# Recognition of an HTH DeoR-type domain by a nanobody

A lone tryptophan stood among the arginines of a largely helical site on the target, an HTH deoR-type domain-containing protein. Every structure described here, like every gain or loss, was estimated by computation rather than measured.

Target sequence: MNENTPDAPTSAIERRDQLLQAMRQDGGAWDWVRARASYVVEPDPRTVRRDLEQLRKSGAIYRDRETGKYQAG

Starting nanobody: EVQLVESGGGVVQPGGSLRLSCAASGFTFSSYDMSWVRQAPGKGPEWVSWIEYNGAYTFYADSVKGRFTISRDNSKNTLYLQMNSLRPEDTALYYCARDDYSDDDDDFDYSSQGTLVTVSS

Backbone model:
Amino acid sequence: MNENTPDAPTSAIERRDQLLQAMRQDGGAWDWVRARASYVVEPDPRTVRRDLEQLRKSGAIYRDRETGKYQAG
Amino acid sequence: EVQLVESGGGVVQPGGSLRLSCAASGFTFSSYDMSWVRQAPGKGPEWVSWIEYNGAYTFYADSVKGRFTISRDNSKNTLYLQMNSLRPEDTALYYCARDDYSDDDDDFDYSSQGTLVTVSS
Repeated sequence: MNENTPDAPTSAIERRDQLLQAMRQDGGAWDWVRARASYVVEPDPRTVRRDLEQLRKSGAIYRDRETGKYQAG
Repeated sequence: EVQLVESGGGVVQPGGSLRLSCAASGFTFSSYDMSWVRQAPGKGPEWVSWIEYNGAYTFYADSVKGRFTISRDNSKNTLYLQMNSLRPEDTALYYCARDDYSDDDDDFDYSSQGTLVTVSS
């Protein structure tokens, strides 16, 4: 059993937490294309954009108004 | 006041083509991602295609990939769906919808009433 590879998420909350942890671990600026590539199971673009917006609304990440990209803390 | 008005539906033989249009008004069209959705008789809605607000990216359901092309003309506030190589299973009510990511559900915030596409031999 590979304990270093996250399982596919079973809920939107778990999916968003996995995205947030990827952003915290890798750092830098994230557009929706980069975010989509980080998912265990790559969803459609609508889901990715919604996940990023929900994380931003919760205060977990912020969006740079000049670039439109997201960053963790 | 947001309005989405689609056109271009009709009856076509298998293998044929149709082009759907969706005219938008009442909002800044160029700021919104847009989708096409279809609903076959007796079935739930099926997302068909999506295009980013500036047209830079498009995405398609596997069932239509290679046959359908989504496009937009932001200067005309119009969304398009070119449908080629039509099959009987493409028969459905087609409508355009505005994507809104602020809600935590998959529903669109506005959609058109729909135009019927019938593919019949």

Numbering runs sequentially along each chain and follows no antibody scheme. At the outset, binder Trp50 and Tyr57 lay against target Trp32, while binder Tyr101 rested on target Arg46, Arg49 and Arg50. Acidic binder side chains formed salt bridges with these arginines and with target Arg16. Each candidate was made from the best design so far, its parent, and compared with it.

## 1. Positions 33 and 106

Arginine in place of Asp33, with leucine in place of Asp106, was predicted to be deleterious. The aspartates had paired with target Arg49 and Arg50, respectively, and the candidate could not be placed reliably. Removing both acids while adding a positive charge probably suited this basic surface poorly.

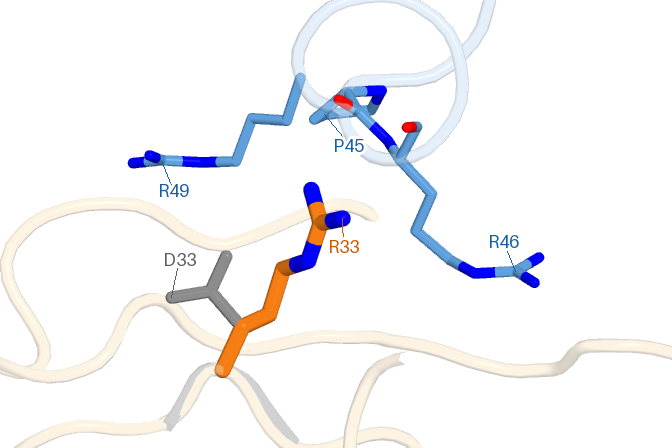
Arginine in place of Asp33, overlaid on the parent's pose, with the old side chain gray, the new one orange, and target Pro45, Arg46 and Arg49 blue. Here and below, any dashes link polar atoms that lie close in one sampled model; the text follows the consensus of the predictions, so the two can differ.

## 2. Positions 52 and 99

Tyrosine in place of Glu52 and glutamate in place of Asp99 were predicted to be strongly beneficial, and this candidate became the parent. Tyr52 kept the hydrogen bond to target Trp32 and exchanged a salt bridge with target Arg49 for packing against both residues. Glu99 preserved the ion pair with target Arg46, which binder Trp47 now also touched. The added packing may have outweighed the lost charge.

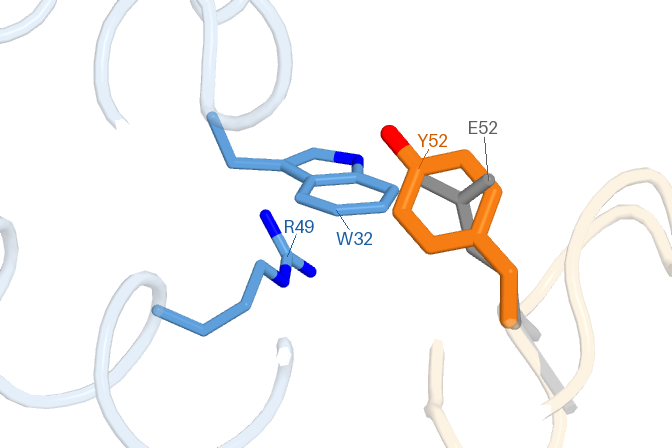
Tyrosine in place of Glu52, beside target Trp32 and Arg49.

## 3. Positions 52, 102 and 103

This candidate carried valine in place of Tyr52, threonine in place of Ser102 and serine in place of Asp103. The set was predicted to be beneficial and was carried forward. Val52 retained only the packing against target Trp32, so the hydrogen bond there appeared dispensable. Thr102, larger by a methyl group, added contact with target Glu53, while the backbone hydrogen bonds at positions 102 and 103 persisted.

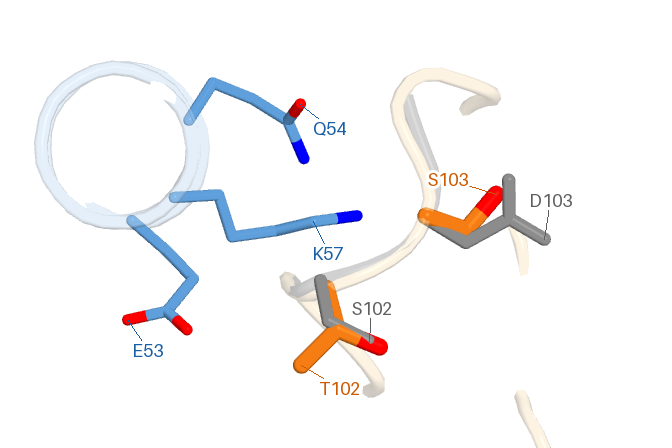
Threonine in place of Ser102 and serine in place of Asp103, with target Glu53, Gln54 and Lys57.

## 4. Positions 103 and 106

With aspartate in place of Ser103 and glycine in place of Asp106, the predicted effect was deleterious. Position 103 kept its backbone hydrogen bond to target Arg50. Gly106 made one too, but could not replace the aspartate's salt bridges to target Arg46 and Arg50, a plausible source of the decline.

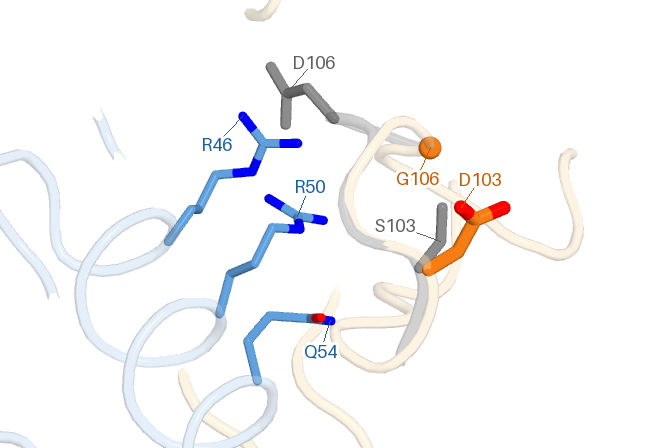
Aspartate in place of Ser103 and glycine in place of Asp106, with target Arg46, Arg50 and Gln54.

## 5. Positions 100 and 101

Tryptophan in place of Asp100, together with aspartate in place of Tyr101, was predicted to be strongly deleterious. No dependable binding arrangement emerged. Asp100 had made a backbone hydrogen bond to target Arg50, and Tyr101 had lain against target Arg46, Arg49, Arg50 and Glu53. A short carboxylate, despite its complementary charge, probably could not stand in for that ring, although the tryptophan's bulk may also have interfered.

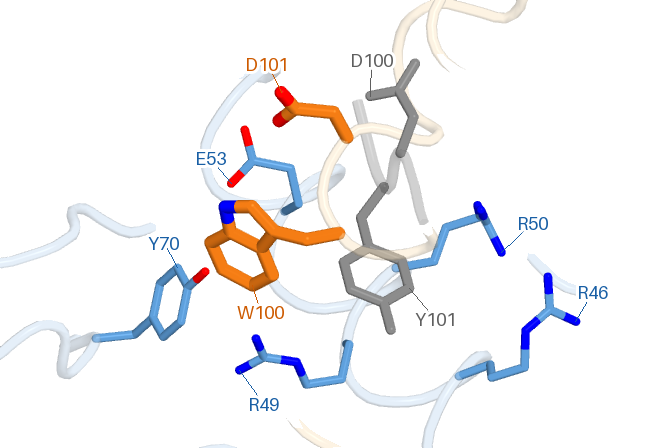
Aspartate in place of Tyr101 and tryptophan in place of Asp100, overlaid on the parent's pose near target Arg46, Arg49, Arg50 and Glu53.

## 6. Positions 59, 103 and 104

The mutations were tyrosine in place of Phe59, asparagine in place of Ser103 and glutamine in place of Asp104. Their combined effect was predicted to be deleterious. Positions 59 and 103 kept their contacts, but the uncharged Gln104 lacked the salt bridge to target Arg16, and binder Thr102 left target Glu53. Either loss could have mattered. Binder Asp107 meanwhile took over the salt bridges of its neighbour Asp106.

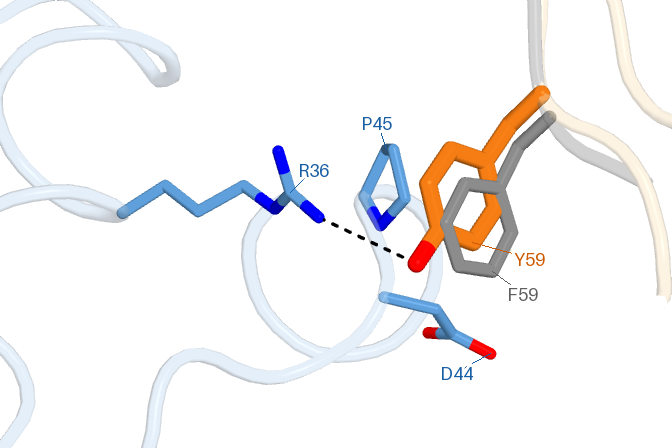
Tyrosine in place of Phe59, beside target Arg36, Asp44 and Pro45.

## 7. Positions 56 and 99

Aspartate in place of Ala56 and glutamine in place of Glu99 were predicted to be beneficial, and both passed into the parent. Neither residue at position 56 touched the target consistently. Gln99 still lay against target Arg46, now without a salt bridge. Binder Asp106 lost its ion pairs, while binder Asp107 gained one with target Arg50. These contacts did not readily explain the improvement.

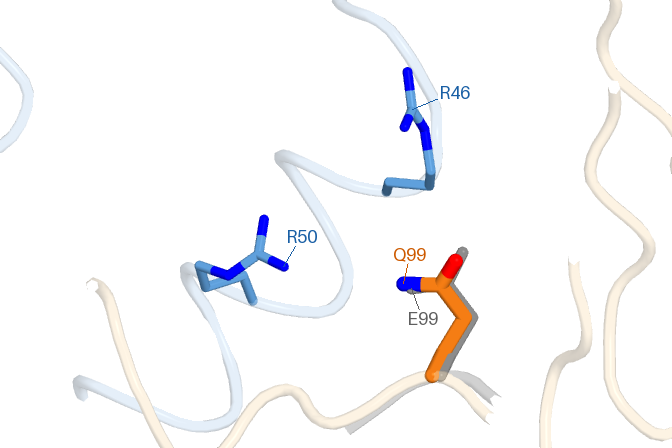
Glutamine in place of Glu99, with target Arg46 and Arg50.

## 8. Positions 52 and 102

For glutamate in place of Val52 and serine in place of Thr102, the prediction was strongly deleterious. Glu52 touched target Trp32 and regained a hydrogen bond to it, while Ser102 lost contact with target Glu53. The cost may have come from the missing methyl group, or from shielding a carboxylate from water beside the indole.

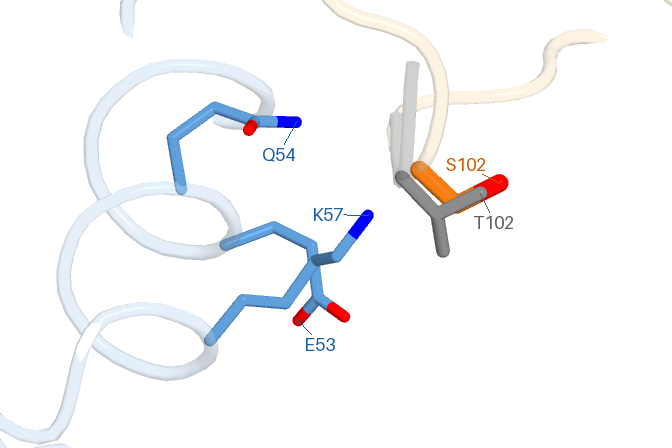
Serine in place of Thr102, with target Glu53, Gln54 and Lys57.

## 9. Positions 52, 99 and 102

Glutamate in place of Val52, aspartate in place of Gln99 and serine in place of Thr102 were together predicted to be strongly deleterious. The new acids formed salt bridges with target Arg46, Arg49 and Arg50. However, binder Trp47 parted from target Arg46, binder Tyr53 from target Arg49, and position 102 from target Glu53. Extra ion pairs apparently did not compensate for lost packing.

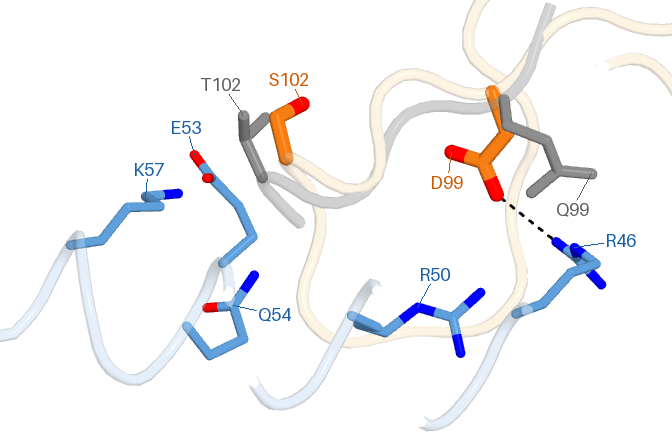
Serine in place of Thr102 and aspartate in place of Gln99, with target Arg46, Arg50, Glu53, Gln54 and Lys57.

## 10. Positions 33 and 57

Placing tyrosine in place of Asp33 and phenylalanine in place of Tyr57 had a strongly deleterious predicted effect. The candidate's position on the target was uncertain. Asp33 had paired with target Arg49, and Tyr57 had covered target Trp32 and Val33. Since phenylalanine preserves the ring, loss of the acid seemed the likelier cause, though the two were not separated.

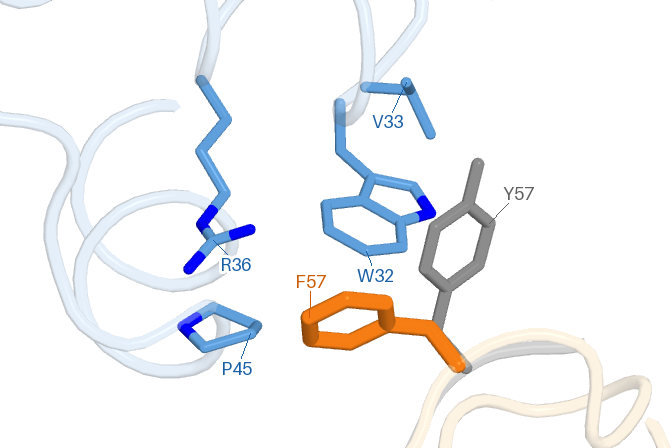
Phenylalanine in place of Tyr57, overlaid on the parent's pose beside target Trp32, Val33, Arg36 and Pro45.

## 11. Positions 101, 102 and 107

This candidate combined tryptophan in place of Tyr101, serine in place of Thr102 and leucine in place of Asp107. The combination was predicted to be strongly deleterious and yielded no trustworthy complex. It enlarged the central ring, trimmed a side chain touching target Glu53 and removed an acid paired with target Arg50. Any of these could have been responsible.

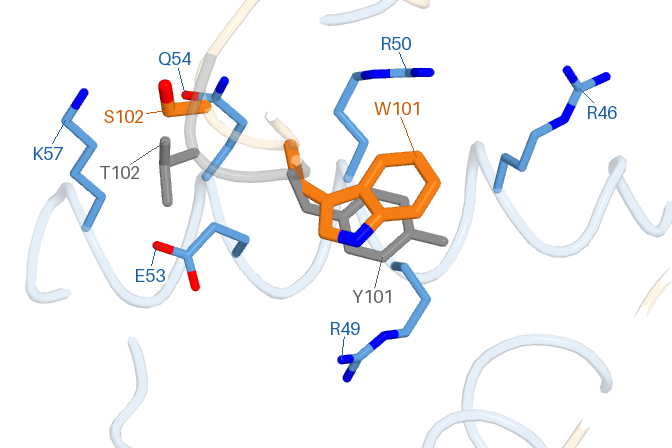
Tryptophan in place of Tyr101 and serine in place of Thr102, with target Arg46, Arg49, Arg50, Glu53, Gln54 and Lys57.

## 12. Positions 99 and 102

Aspartate in place of Gln99, with serine in place of Thr102, was predicted to be strongly deleterious. Asp99 only grazed target Arg46. Ser102 kept the backbone hydrogen bond to target Lys57 but lost both the bond to target Gln54 and the packing against target Glu53. The smaller side chains seemed to fill the interface less well.

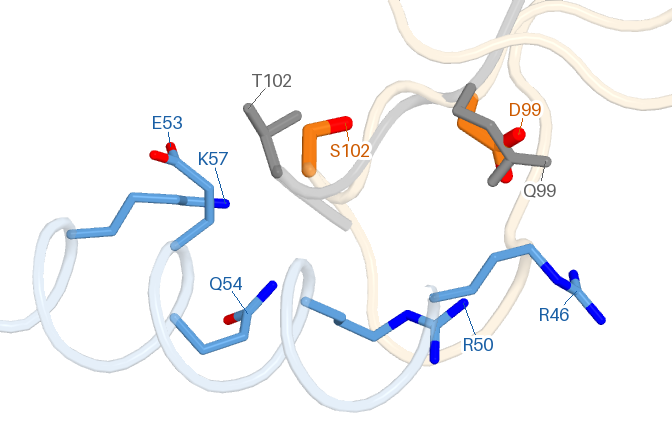
Serine in place of Thr102 and aspartate in place of Gln99, near target Arg46, Arg50, Glu53, Gln54 and Lys57.

## 13. Positions 100, 102 and 103

Alanine in place of Asp100, serine in place of Thr102 and leucine in place of Ser103 gave a strongly deleterious prediction. No convincing binding mode was found. In the parent, Asp100 had scarcely reached target Arg50, and Ser103 had met it through a backbone hydrogen bond. Loss of the threonine's packing or a change in loop shape might have accounted for the result.

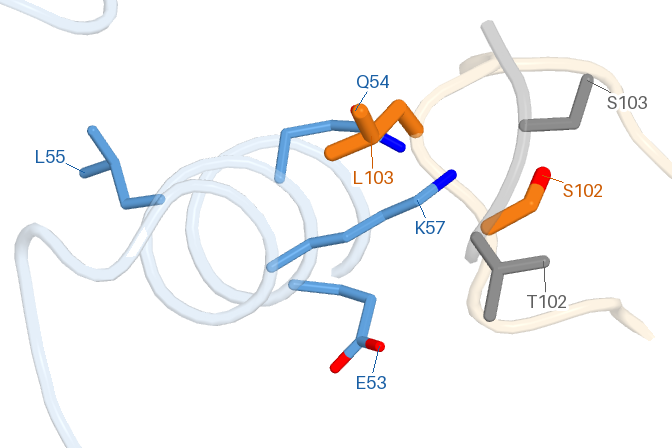
Leucine in place of Ser103 and serine in place of Thr102, overlaid on the parent's pose with target Glu53, Gln54, Leu55 and Lys57.

## 14. Positions 53 and 102

Isoleucine in place of both Tyr53 and Thr102 was predicted to be strongly deleterious, and the complex could not be modelled with confidence. Tyr53 had rested against target Arg49, whose flat guanidinium group is a natural partner for an aromatic ring. Isoleucine kept threonine's branching but replaced its hydroxyl with hydrocarbon, perhaps a poor match for target Glu53, Gln54 and Lys57.

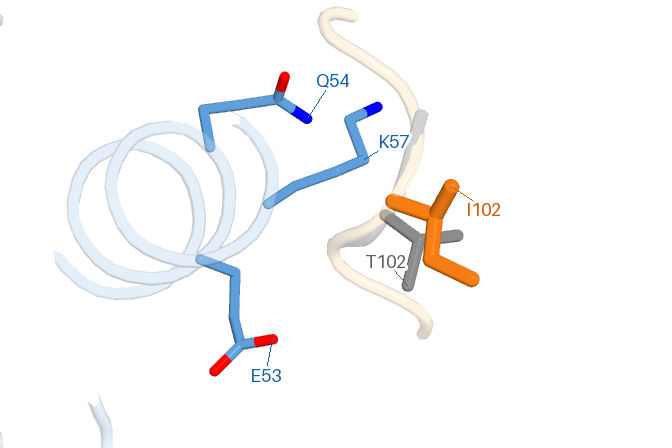
Isoleucine in place of Thr102, with target Glu53, Gln54 and Lys57.

## 15. Positions 59 and 104

With valine in place of Phe59 and lysine in place of Asp104, the predicted effect was strongly deleterious. Neither new residue held a lasting contact. Valine was presumably too short to reach target Asp44 and Pro45 as the ring had, and lysine put a like charge where aspartate had paired with target Arg16. Binder Trp50 and Tyr57 also lost touch with target Trp32 and Val33, respectively.

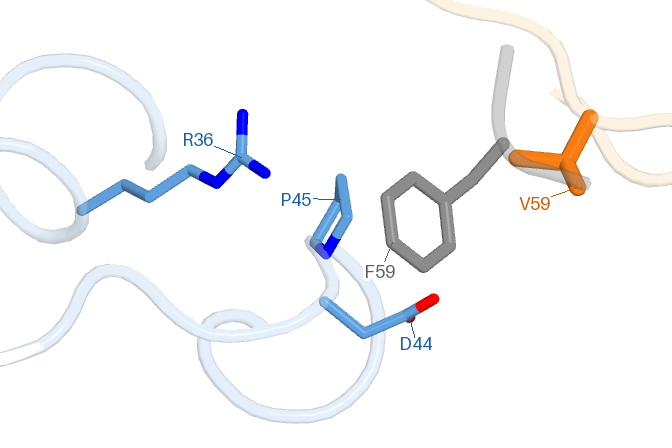
Valine in place of Phe59, with target Arg36, Asp44 and Pro45.

## 16. Positions 53, 99 and 103

Glutamine in place of Tyr53, aspartate in place of Gln99 and lysine in place of Ser103 were predicted to be strongly deleterious. Gln53 hardly met target Arg49, while Lys103 kept the backbone hydrogen bond to target Arg50. Asp99 paired with target Arg46, but binder Trp47 and Tyr101 no longer lay against that arginine. Diminished aromatic packing may again have outweighed a new salt bridge.

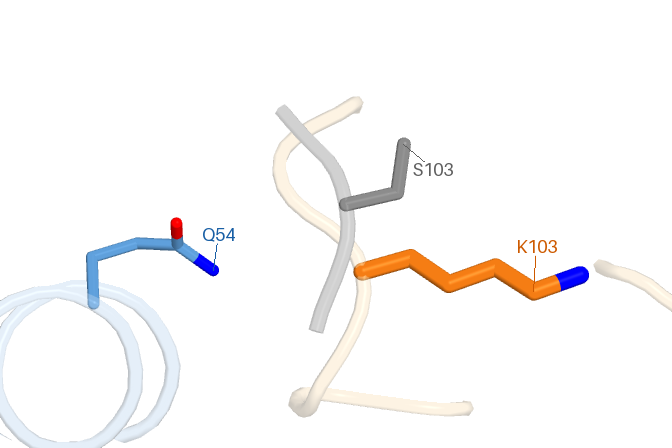
Lysine in place of Ser103, beside target Gln54.

## 17. Positions 33 and 59

The pairing of arginine in place of Asp33 with isoleucine in place of Phe59 was predicted to be strongly deleterious, leaving no reliable placement. Repulsion probably replaced the salt bridge to target Arg49, and isoleucine may have covered target Asp44 and Pro45 less well than a flat ring.

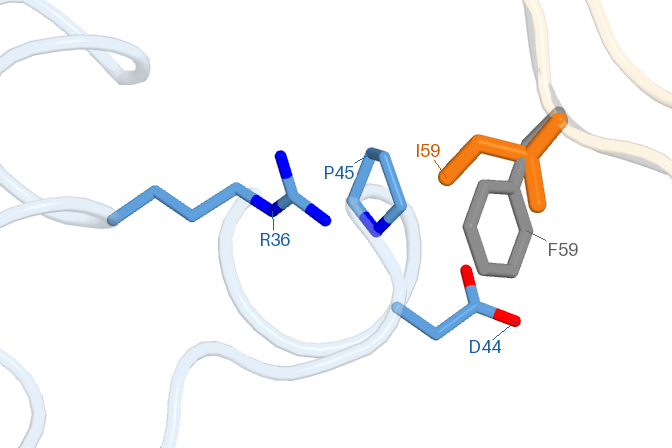
Isoleucine in place of Phe59, overlaid on the parent's pose near target Arg36, Asp44 and Pro45.

## What the target asked of a binder

Candidate 7 was the best design overall and was predicted to be far better than the start. It differed from the starting nanobody in carrying Val52, Asp56, Gln99, Thr102 and Ser103.

Final sequence: EVQLVESGGGVVQPGGSLRLSCAASGFTFSSYDMSWVRQAPGKGPEWVSWIVYNGDYTFYADSVKGRFTISRDNSKNTLYLQMNSLRPEDTALYYCARQDYTSDDDDFDYSSQGTLVTVSS

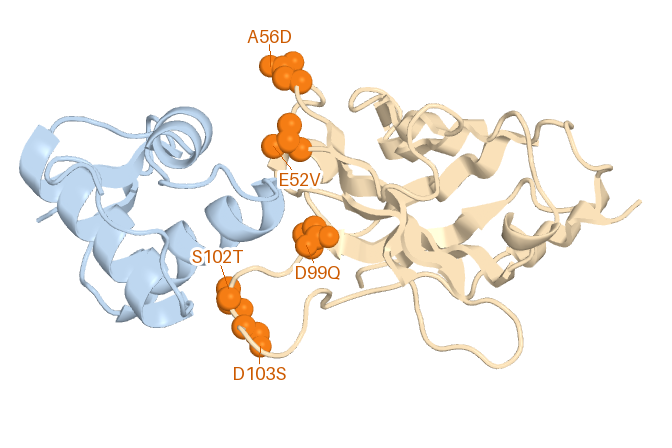
The whole final complex, with the target pale blue, the binder pale orange and the side chains that differ from the start as orange spheres.

The modelled interface was only moderately confident, and no mutation was tried alone, so preferences at single positions remained inferences.

The predictions favored a broad aromatic face. Binder Trp50 and Tyr57, joined by uncharged Val52, covered target Trp32, and binder Phe59 covered target Asp44 and Pro45. Binder Trp47, Tyr53 and Tyr101 lay against the target's central arginines. Acids were favored at binder positions 33, 104 and 107, opposite target Arg49, Arg16 and Arg50, respectively. Neutral polar residues completed the binder's surface: Gln99 against target Arg46, Ser103 at target Arg50, and Thr102 against target Glu53, with backbone hydrogen bonds to target Gln54 and Lys57.

The predictions went against candidates that added positive charge, gave up the rings at binder positions 53, 59 or 101, or replaced Thr102. They also disfavored those that restored glutamate at position 52 or aspartate at position 99. Even on this arginine-rich site, they favored close packing with a few well-placed acids over additional salt bridges.